Interviewer: The target is the Stage 0 sporulation protein A homolog from Clostridium.

Its sequence is: MKKKILVVDDSSYMRMFLTKIIKKTDKYLVFDAPEKDYAIDVFNTVKPDIVTLDLDISENRWGGMEVLTEMIKINPETVVIIITASGDESIKEECMKLGAKNYIKKPVDTGVLLKTIEQYL

The starting minibinder is: NEILEEFSKKVIEVFENQPKVKVTEDGVLEVELTLKNKNGEPIEVFLFFFFKDGVLHAAAQAEDDDSSKYYKSSKGLSFDELLEKIEEEFVEQ

Backbone model:
């Protein structure tokens, strides 16, 4: 079975955009989730190999960090790649401390995204 | 375990194309099968079932679908009803 990627972002445009980029490689199964509770439910159901996670999946900017923390608590080996508009180095450092494996700044470059995913598989 | 074995049997009964069925160490029933899309074309479909605290969770992904489908039995759907919904989503009309 192909490796599984879960895309977590509250923007339907971003979920569709990332899904199409990743599925176009023909290497992965792709699942998506628009918010924390749905993301955790899908995470537990499909056991994805990689999660791409937007930090701002709710009106409060802490929603993504809550998802990151919960996923790592469920499975510390989870590969979480953060995707965010923020260039704040302290936010990046906090995500890595919480267990994120990588960090991509928006706007998302297709080549960077795919290379980053491939790095962890 | 008996509940995952029962689910596996029902998957085979519902989907005549001899699905590939696996139960993972994490208790996920993984199903790979070939169905027909709305245009009658064969597609590969991947199903995931996870049962916890009386709730049957299901996720589905087809190769030519741009987004995943997620189903949850917490609204009173049985395993049979979830299989019917999945079959209806992917079976030629």
């Amino acid at each position: 079975m192909k490796k599984k990627i879960l895309v977590v972002d509250d923007s339907s445009y971003m979920r569709m955009f990332l899904t199409k980029i990743i599925k176009k490689t023909d290497k992965y199964l792709v699942f998506d989730a628009p918010e924390k509770d749905y993301a955790i439910d899908v995470f537990n159901t499909v056991k994805p190999d990689i999660v791409t996670l937007d930090l701002d999946i709710s009106e409060n900017r802490w929603g993504g960090m809550e998802v990151l923390t919960e996923m790592i608590k469920i499975n510390p080996e989870t590969v979480v790649i953060i995707i965010t508009a923020s260039g704040d180095e302290s936010i990046k450092e906090e995500c890595m401390k919480l267990g994120a494996k990588n960090y991509i700044k928006k706007p998302v470059d297709t080549g960077v995204l795919l290379k980053t995913i491939e790095q962890y598989l | 375990n008996e509940i995952l074995e029962e689910f596996s049997k029902k998957v085979i009964e519902v989907f005549e194309n001899q699905p590939k069925v696996k139960v993972t160490e994490d208790g996920v029933l993984e199903v790979e099968l070939t169905l027909k899309n709305k245009n009658g074309e064969p597609i590969e479909v991947f199903l995931f079932f996870f049962f916890k605290d009386g709730v049957l969770h299901a996720a589905a992904q087809a190769e030519d679908d741009d987004s995943s489908k997620y189903y949850k039995s917490s609204k009173g759907l049985s395993f049979d009803e979830l299989l019917e919904k999945i079959e209806e989503e992917f079976v030629e009309q």

Designer: All the structures and binding outcomes here come from computation, not measurement.

Interviewer: What does p.Val28Ile/p.Glu30Arg/p.Tyr70Arg do to the starting binder?

Designer: Predicted affinity falls sharply. Originally, binder Val28 touches target Lys47, Glu30 forms a salt bridge with target Lys4, and Tyr70 lies against target Tyr38, Asp41 and Val42. The mutant cannot be placed reliably. Arg30 may repel that Lys4, or the lost ring may matter, but the effects are not separated.

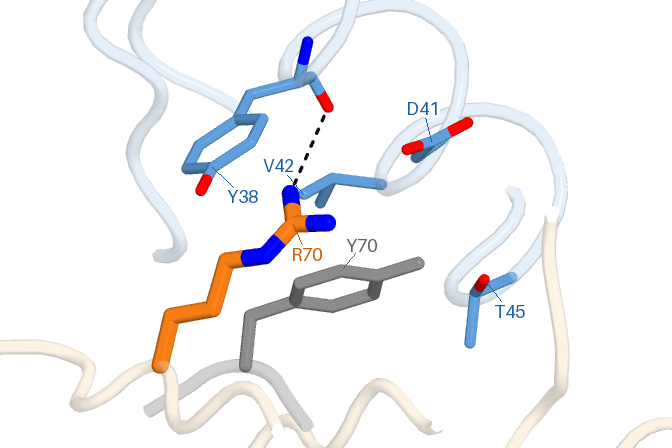
Binder p.Tyr70Arg near target Tyr38, Asp41 and Val42, with the old side chain gray, the new one orange and target residues blue. In every panel, a dashed line is a polar contact in that particular model; only those that persist from model to model count as bonds in the text.

Interviewer: What about p.Phe48His/p.Glu63Asp/p.Ser67Tyr?

Designer: The calculation strongly disfavors it and finds no dependable binding arrangement. Binder Phe48 sits on a strand against target Met1, Lys4, Phe31 and Val46, while loop residues Glu63 and Ser67 are peripheral. A smaller, polar histidine plausibly suits that largely greasy patch poorly, though the loop mutations could contribute.

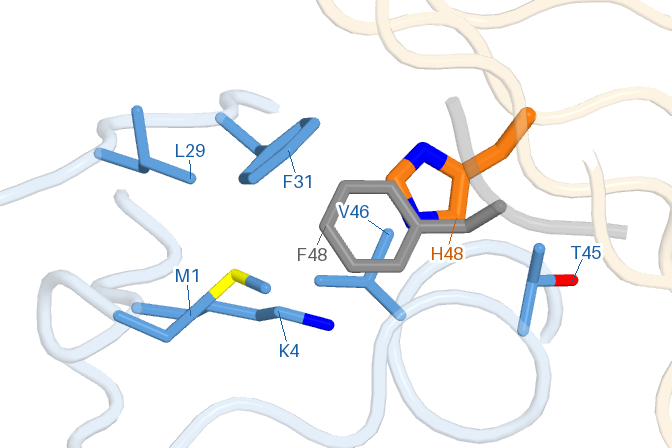
Binder p.Phe48His among target Met1, Lys4, Phe31 and Val46.

Interviewer: And p.Glu30Met/p.Phe46Asp?

Designer: By the model, this mutant is far less likely to bind, and its position is uncertain. Methionine cannot keep binder Glu30's salt bridge to target Lys4, and aspartate puts a charge where Phe46 covered target Met1 and Leu29. Either could be costly.

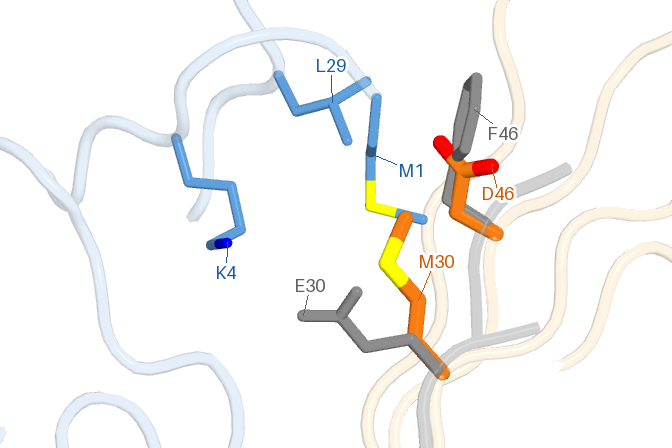
Binder p.Glu30Met/p.Phe46Asp, overlaid on the earlier pose, with target Met1, Lys4 and Leu29.

Interviewer: How does p.Phe48Trp/p.Asp65Tyr fare?

Designer: It is computed to be very unfavorable, with no trustworthy complex. Tryptophan may be too bulky for the space Phe48 fills beside target Phe31 and Val46. Tyrosine could also disturb the binder loop, where the Asp65 backbone hydrogen-bonds to target Lys23.

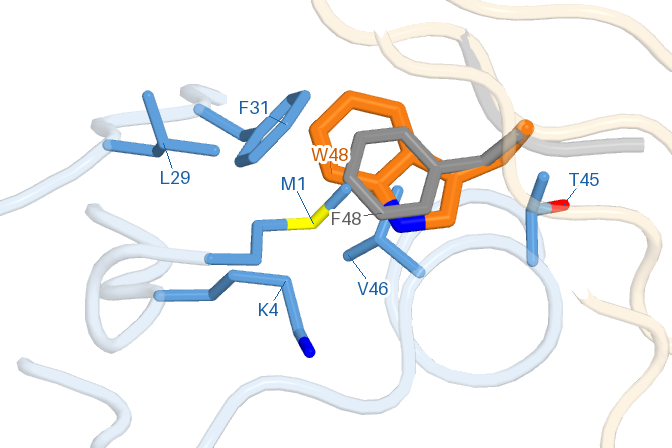
Binder p.Phe48Trp, overlaid on the earlier pose, with target Met1, Lys4, Phe31 and Val46.

Interviewer: What happens with p.Gln61Glu/p.Asp66Leu?

Designer: Predicted affinity rises, making this the running best. At binder strand position 61, a hydrogen bond to target Lys23 becomes a salt bridge. The glutamate keeps the contacts with target Phe31 and the Val30 backbone, and adds Leu29. In the binder loop, Leu66 reaches target Thr19 as well as Lys20. Charge pairing and extra nonpolar contact may both help.

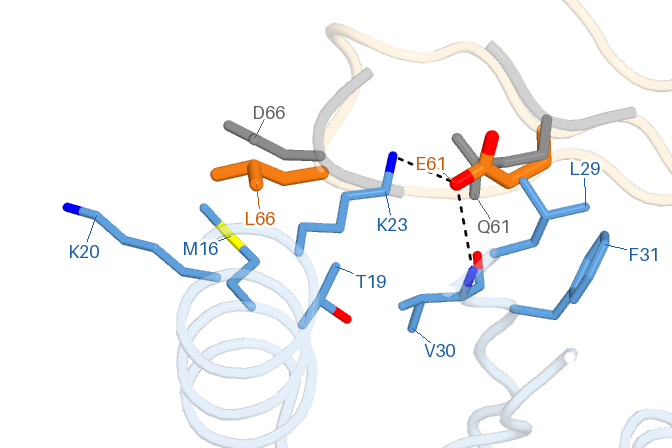
Binder p.Gln61Glu/p.Asp66Leu with target Thr19, Lys20, Lys23, Leu29, Val30 and Phe31.

Interviewer: On that background, what does p.Val28Ile/p.Glu63Met do?

Designer: It is heavily disfavored by the calculation, which cannot settle on a placement. Beforehand, binder Val28 rests against target Lys47 and Glu63 only grazes target Lys23. Such modest contacts do not explain so large a loss.

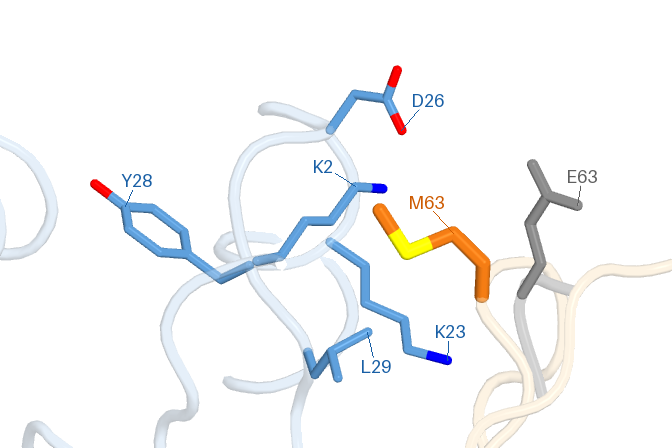
Binder p.Glu63Met, overlaid on the earlier pose, near target Lys2, Lys23 and Asp26.

Interviewer: And p.Val28Ser/p.Ala58Asn?

Designer: Predicted affinity drops steeply, and no reliable complex emerges. Serine offers less nonpolar surface to target Lys47 than valine does. Binder Ala58 only brushes target Thr45, but a larger, polar asparagine might upset its strand.

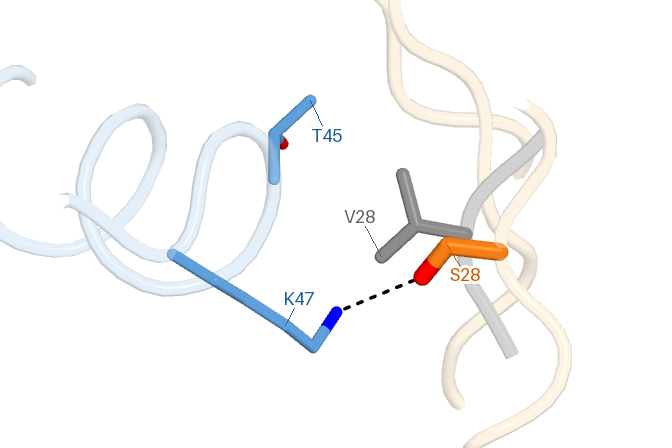
Binder p.Val28Ser beside target Thr45 and Lys47.

Interviewer: What about p.Tyr70Leu alone?

Designer: The model makes binding much less likely and leaves the docking unresolved. In the running best, Tyr70 lies against target Tyr38, Asp41 and Val42 and hydrogen-bonds to that aspartate. Leucine has neither ring nor hydroxyl, so this version of the binder appears to depend on one or both.

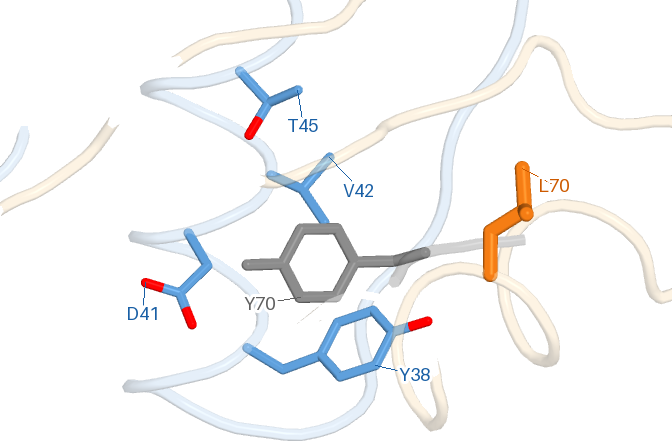
Binder p.Tyr70Leu, overlaid on the earlier pose, with target Tyr38, Asp41 and Val42.

Interviewer: How does p.Leu33Phe/p.His57Val/p.Asp65Ser compare?

Designer: It is favored by the calculation, and all three mutations carry forward. Binder strand position 57 trades contact with target Thr45 for Asp41. Ser65 keeps the backbone hydrogen bond to target Lys23, and binder position 33 has no steady target contact either way. The contacts do not clearly explain the gain.

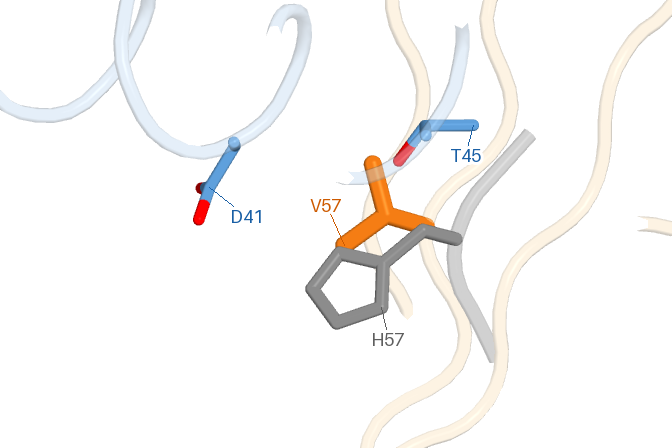
Binder p.His57Val near target Asp41 and Thr45.

Interviewer: What comes of p.Phe50Arg/p.Tyr70Leu?

Designer: The pair is computed to be favorable and joins the running best. Binder Phe50 simply leaned on target Asn44 and Thr45. Arg50 keeps those contacts, hydrogen-bonds to Thr45 and the Asn44 backbone, and forms a salt bridge with target Asp41. Binder Leu70 loses tyrosine's bond to Asp41, but still meets target Tyr38 and Val42, and its backbone hydrogen-bonds to Tyr38. Elsewhere, binder Val57 lets go of target Asp41, and Glu63 loses a backbone bond to target Lys23.

Interviewer: Why would leucine fare differently here?

Designer: Perhaps Arg50 takes over as a polar partner for target Asp41, making tyrosine dispensable. That is an inference, and the background has also changed.

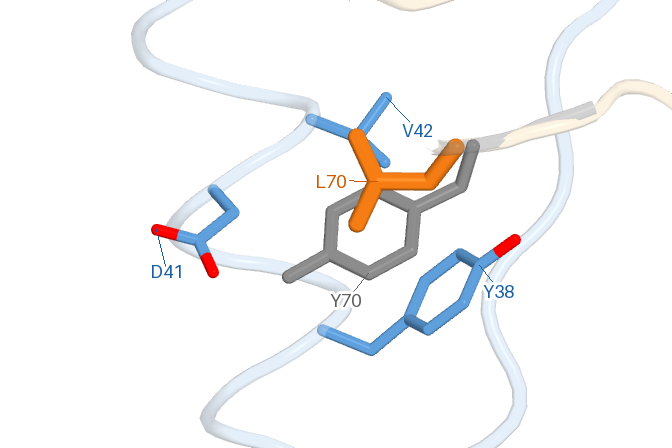
Binder p.Tyr70Leu beside target Tyr38, Asp41 and Val42.

Interviewer: And p.Arg50Trp/p.Leu70Lys at those same positions?

Designer: Predicted affinity falls a long way, with no convincing placement. Tryptophan cannot reproduce arginine's salt bridge to target Asp41, and lysine brings a charge to where leucine met target Tyr38 and Val42. Either mismatch could be responsible.

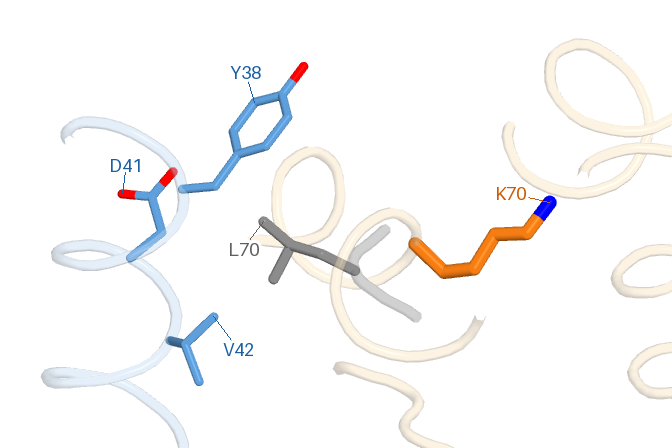
Binder p.Leu70Lys beside target Tyr38, Asp41 and Val42.

Interviewer: What does p.Glu63Asp/p.Glu89Lys give?

Designer: A mutant that the calculation strongly disfavors. Binder position 63 still only skims target Lys23, and helix position 89 has no steady target contact. The interface shifts, however: binder Val28, Glu30 and Phe48 lose target Lys47, Met1 and Leu29, respectively, while binder Asp26 gains Lys47 and Ala62 gains target Val30 and Phe31. The mutated residues' own contacts do not explain this.

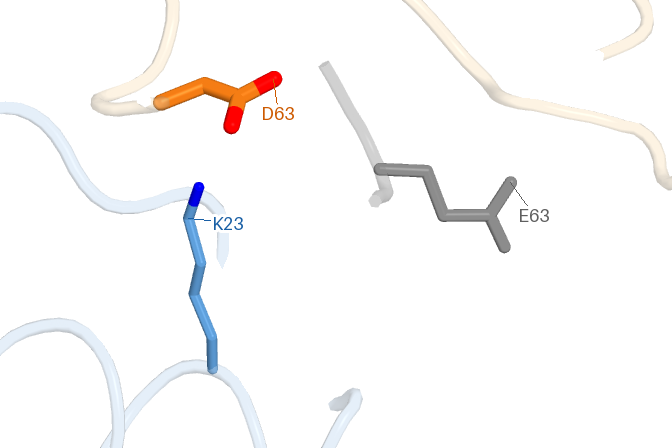
Binder p.Glu63Asp near target Lys23, with the old binder overlaid on the new pose.

Interviewer: How about p.Asp64Asn?

Designer: Binding becomes less likely, by the model. Neither residue at this binder loop position touches the target steadily, so the cause is unclear. An effect on loop shape or overall charge is possible.

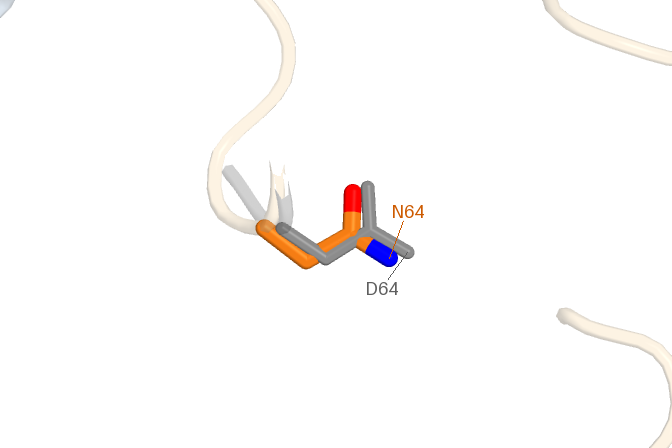
Binder p.Asp64Asn, with no target residue close enough to draw.

Interviewer: And p.Ile43Val/p.Glu63Asp?

Designer: That is computed to be unfavorable. Binder Asp63 gains a salt bridge with target Lys2, and binder Asp26 reaches target Lys47, while position 43 makes no steady contact. But binder Phe48 loses target Leu29, Ala59 loses target Phe31, and Glu61 loses its bond to the target's Val30 backbone. These central losses may outweigh the peripheral gains.

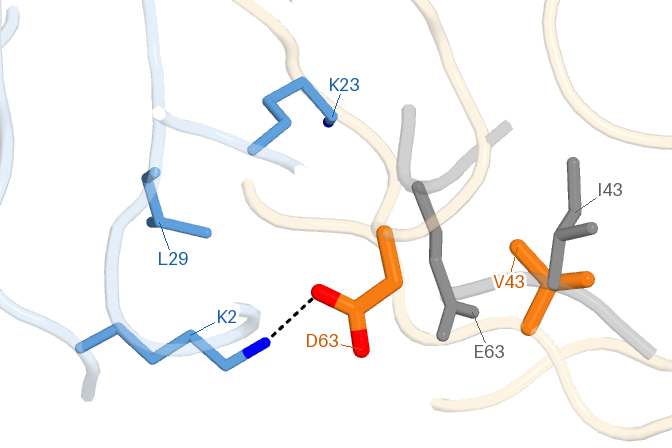
Binder p.Ile43Val/p.Glu63Asp with target Lys2, Lys23 and Leu29.

Interviewer: What happens with p.Lys36Glu/p.Phe49Ile/p.Glu63Asp?

Designer: Predicted affinity rises, and this becomes the running best. As before, binder position 36 has no steady contact, while 49 and 63 only graze target Thr45 and Lys23, respectively. Binder Asp26 picks up target Lys47, and Leu66 loses target Thr19. None of this clearly accounts for the gain, and Asp63 has also appeared in disfavored mutants.

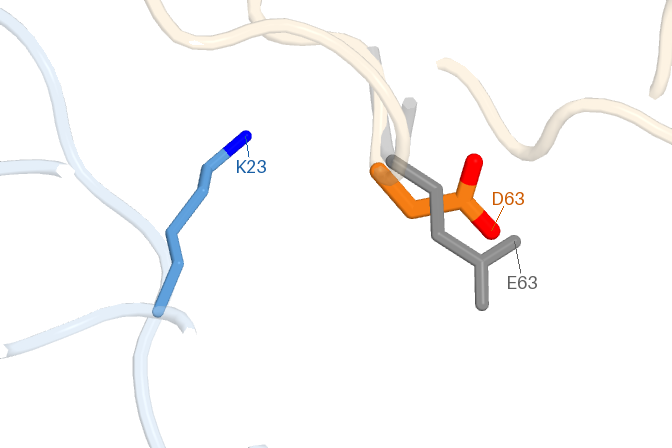
Binder p.Glu63Asp near target Lys23.

Interviewer: What about p.Val31Ala?

Designer: The calculation favors it, so it is kept. This binder strand position has no lasting target contact before or after, and neighboring Glu30 loses touch with target Met1. A smaller side chain might let the binder's sheet settle differently, but the contacts give no explanation.

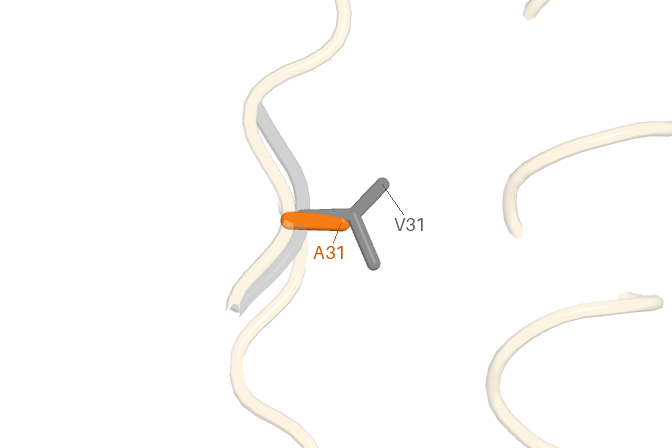
Binder p.Val31Ala, with no target residue near enough to show.

Interviewer: How does p.Val23Leu/p.Val28Ile/p.Gln93Asn do?

Designer: Predicted affinity is about unchanged, so the running best stays. Binder Ile28 rests on target Thr45, which valine only brushed, while binder Asp26 loses target Lys47, possibly an even trade. Binder positions 23 and 93 make no steady target contact.

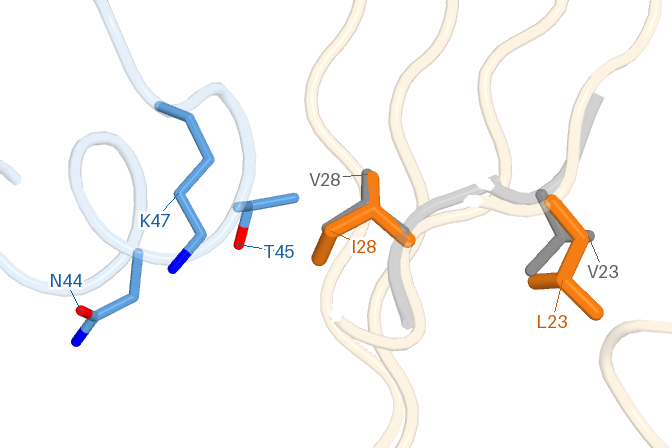
Binder p.Val23Leu/p.Val28Ile with target Asn44, Thr45 and Lys47.

Interviewer: And p.Val28Ile/p.Lys69Met/p.Gln93Asn?

Designer: It is computed to be roughly neutral and is not kept. The same exchange of target Lys47 for Thr45 appears, and binder position 69 hardly reaches target Tyr38 as either lysine or methionine.

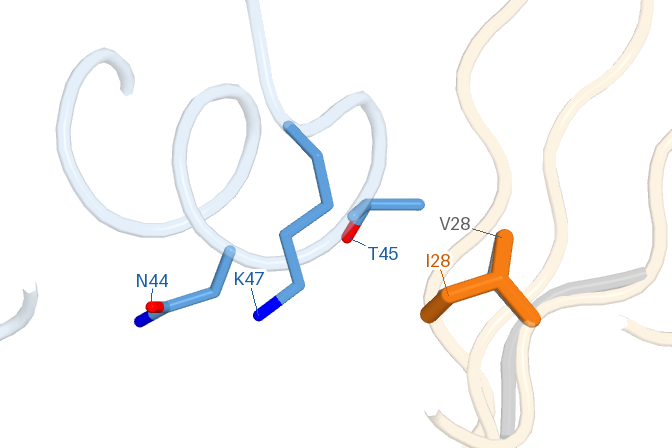
Binder p.Val28Ile beside target Asn44, Thr45 and Lys47.

Interviewer: What does p.Phe48Leu/p.Val57Ala do?

Designer: By the model, it is far less likely to bind. Binder Phe48 spans target Met1, Lys4, Leu29, Phe31, Thr45 and Val46, whereas leucine retains only Phe31 and Val46. Ala57 loses valine's faint contacts, and binder Arg50 gives up its packing with target Asn44 and its hydrogen bond to Thr45. Binder Phe46 and Glu61 gain target Met1 and Val30, respectively, but the two smaller side chains probably leave the interface underfilled.

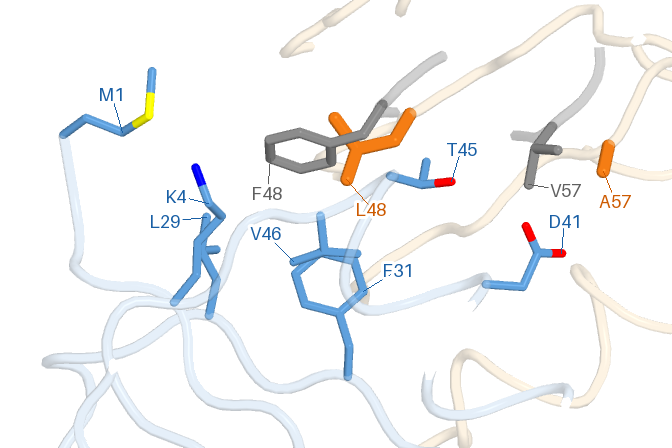
Binder p.Phe48Leu/p.Val57Ala with target Met1, Lys4, Leu29, Phe31, Asp41, Thr45 and Val46.

Interviewer: Which design is best overall?

Designer: The one reached with p.Val31Ala, which also carries p.Leu33Phe/p.Lys36Glu/p.Phe49Ile/p.Phe50Arg/p.His57Val/p.Gln61Glu/p.Glu63Asp/p.Asp65Ser/p.Asp66Leu/p.Tyr70Leu. The calculation strongly favors it over the start and predicts its interface confidently.

Its sequence is: NEILEEFSKKVIEVFENQPKVKVTEDGVLEAEFTLENKNGEPIEVFLFIRFKDGVLVAAAEADDSLSSKLYKSSKGLSFDELLEKIEEEFVEQ

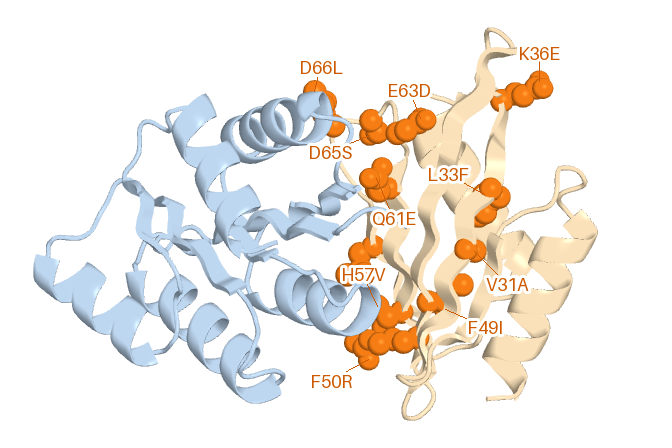
The whole final complex, with the target pale blue, the binder pale orange and side chains that differ from the start as orange spheres.

Interviewer: So what does this target want from a binder?

Designer: The predictions favor a sheet with a nonpolar center and matched charges on either side. Binder Phe46, Phe48 and Ala59 cover the target patch around Leu29, Phe31 and Val46. Phenylalanine looks the best fit at 48, although its replacements all came with other mutations.

On one side, binder Glu61 pairs with target Lys23, which also bonds to the backbone of binder Ala62 and Ser65. Nearby, binder Leu66 lies against target Lys20, and the small, polar Ser68 hydrogen-bonds to target Asp32. On the other side, binder Arg50 and Lys72 pair with target Asp41, while position 70 offers a hydrophobic surface to target Tyr38 and Val42.

The predictions argue against resizing the central ring, putting charges at binder positions 46 or 70, or removing a polar partner of target Asp41 without supplying another. They also favor judging each mutation in context, since the same substitution can fare differently in another background, and residues away from the interface can shift the outcome.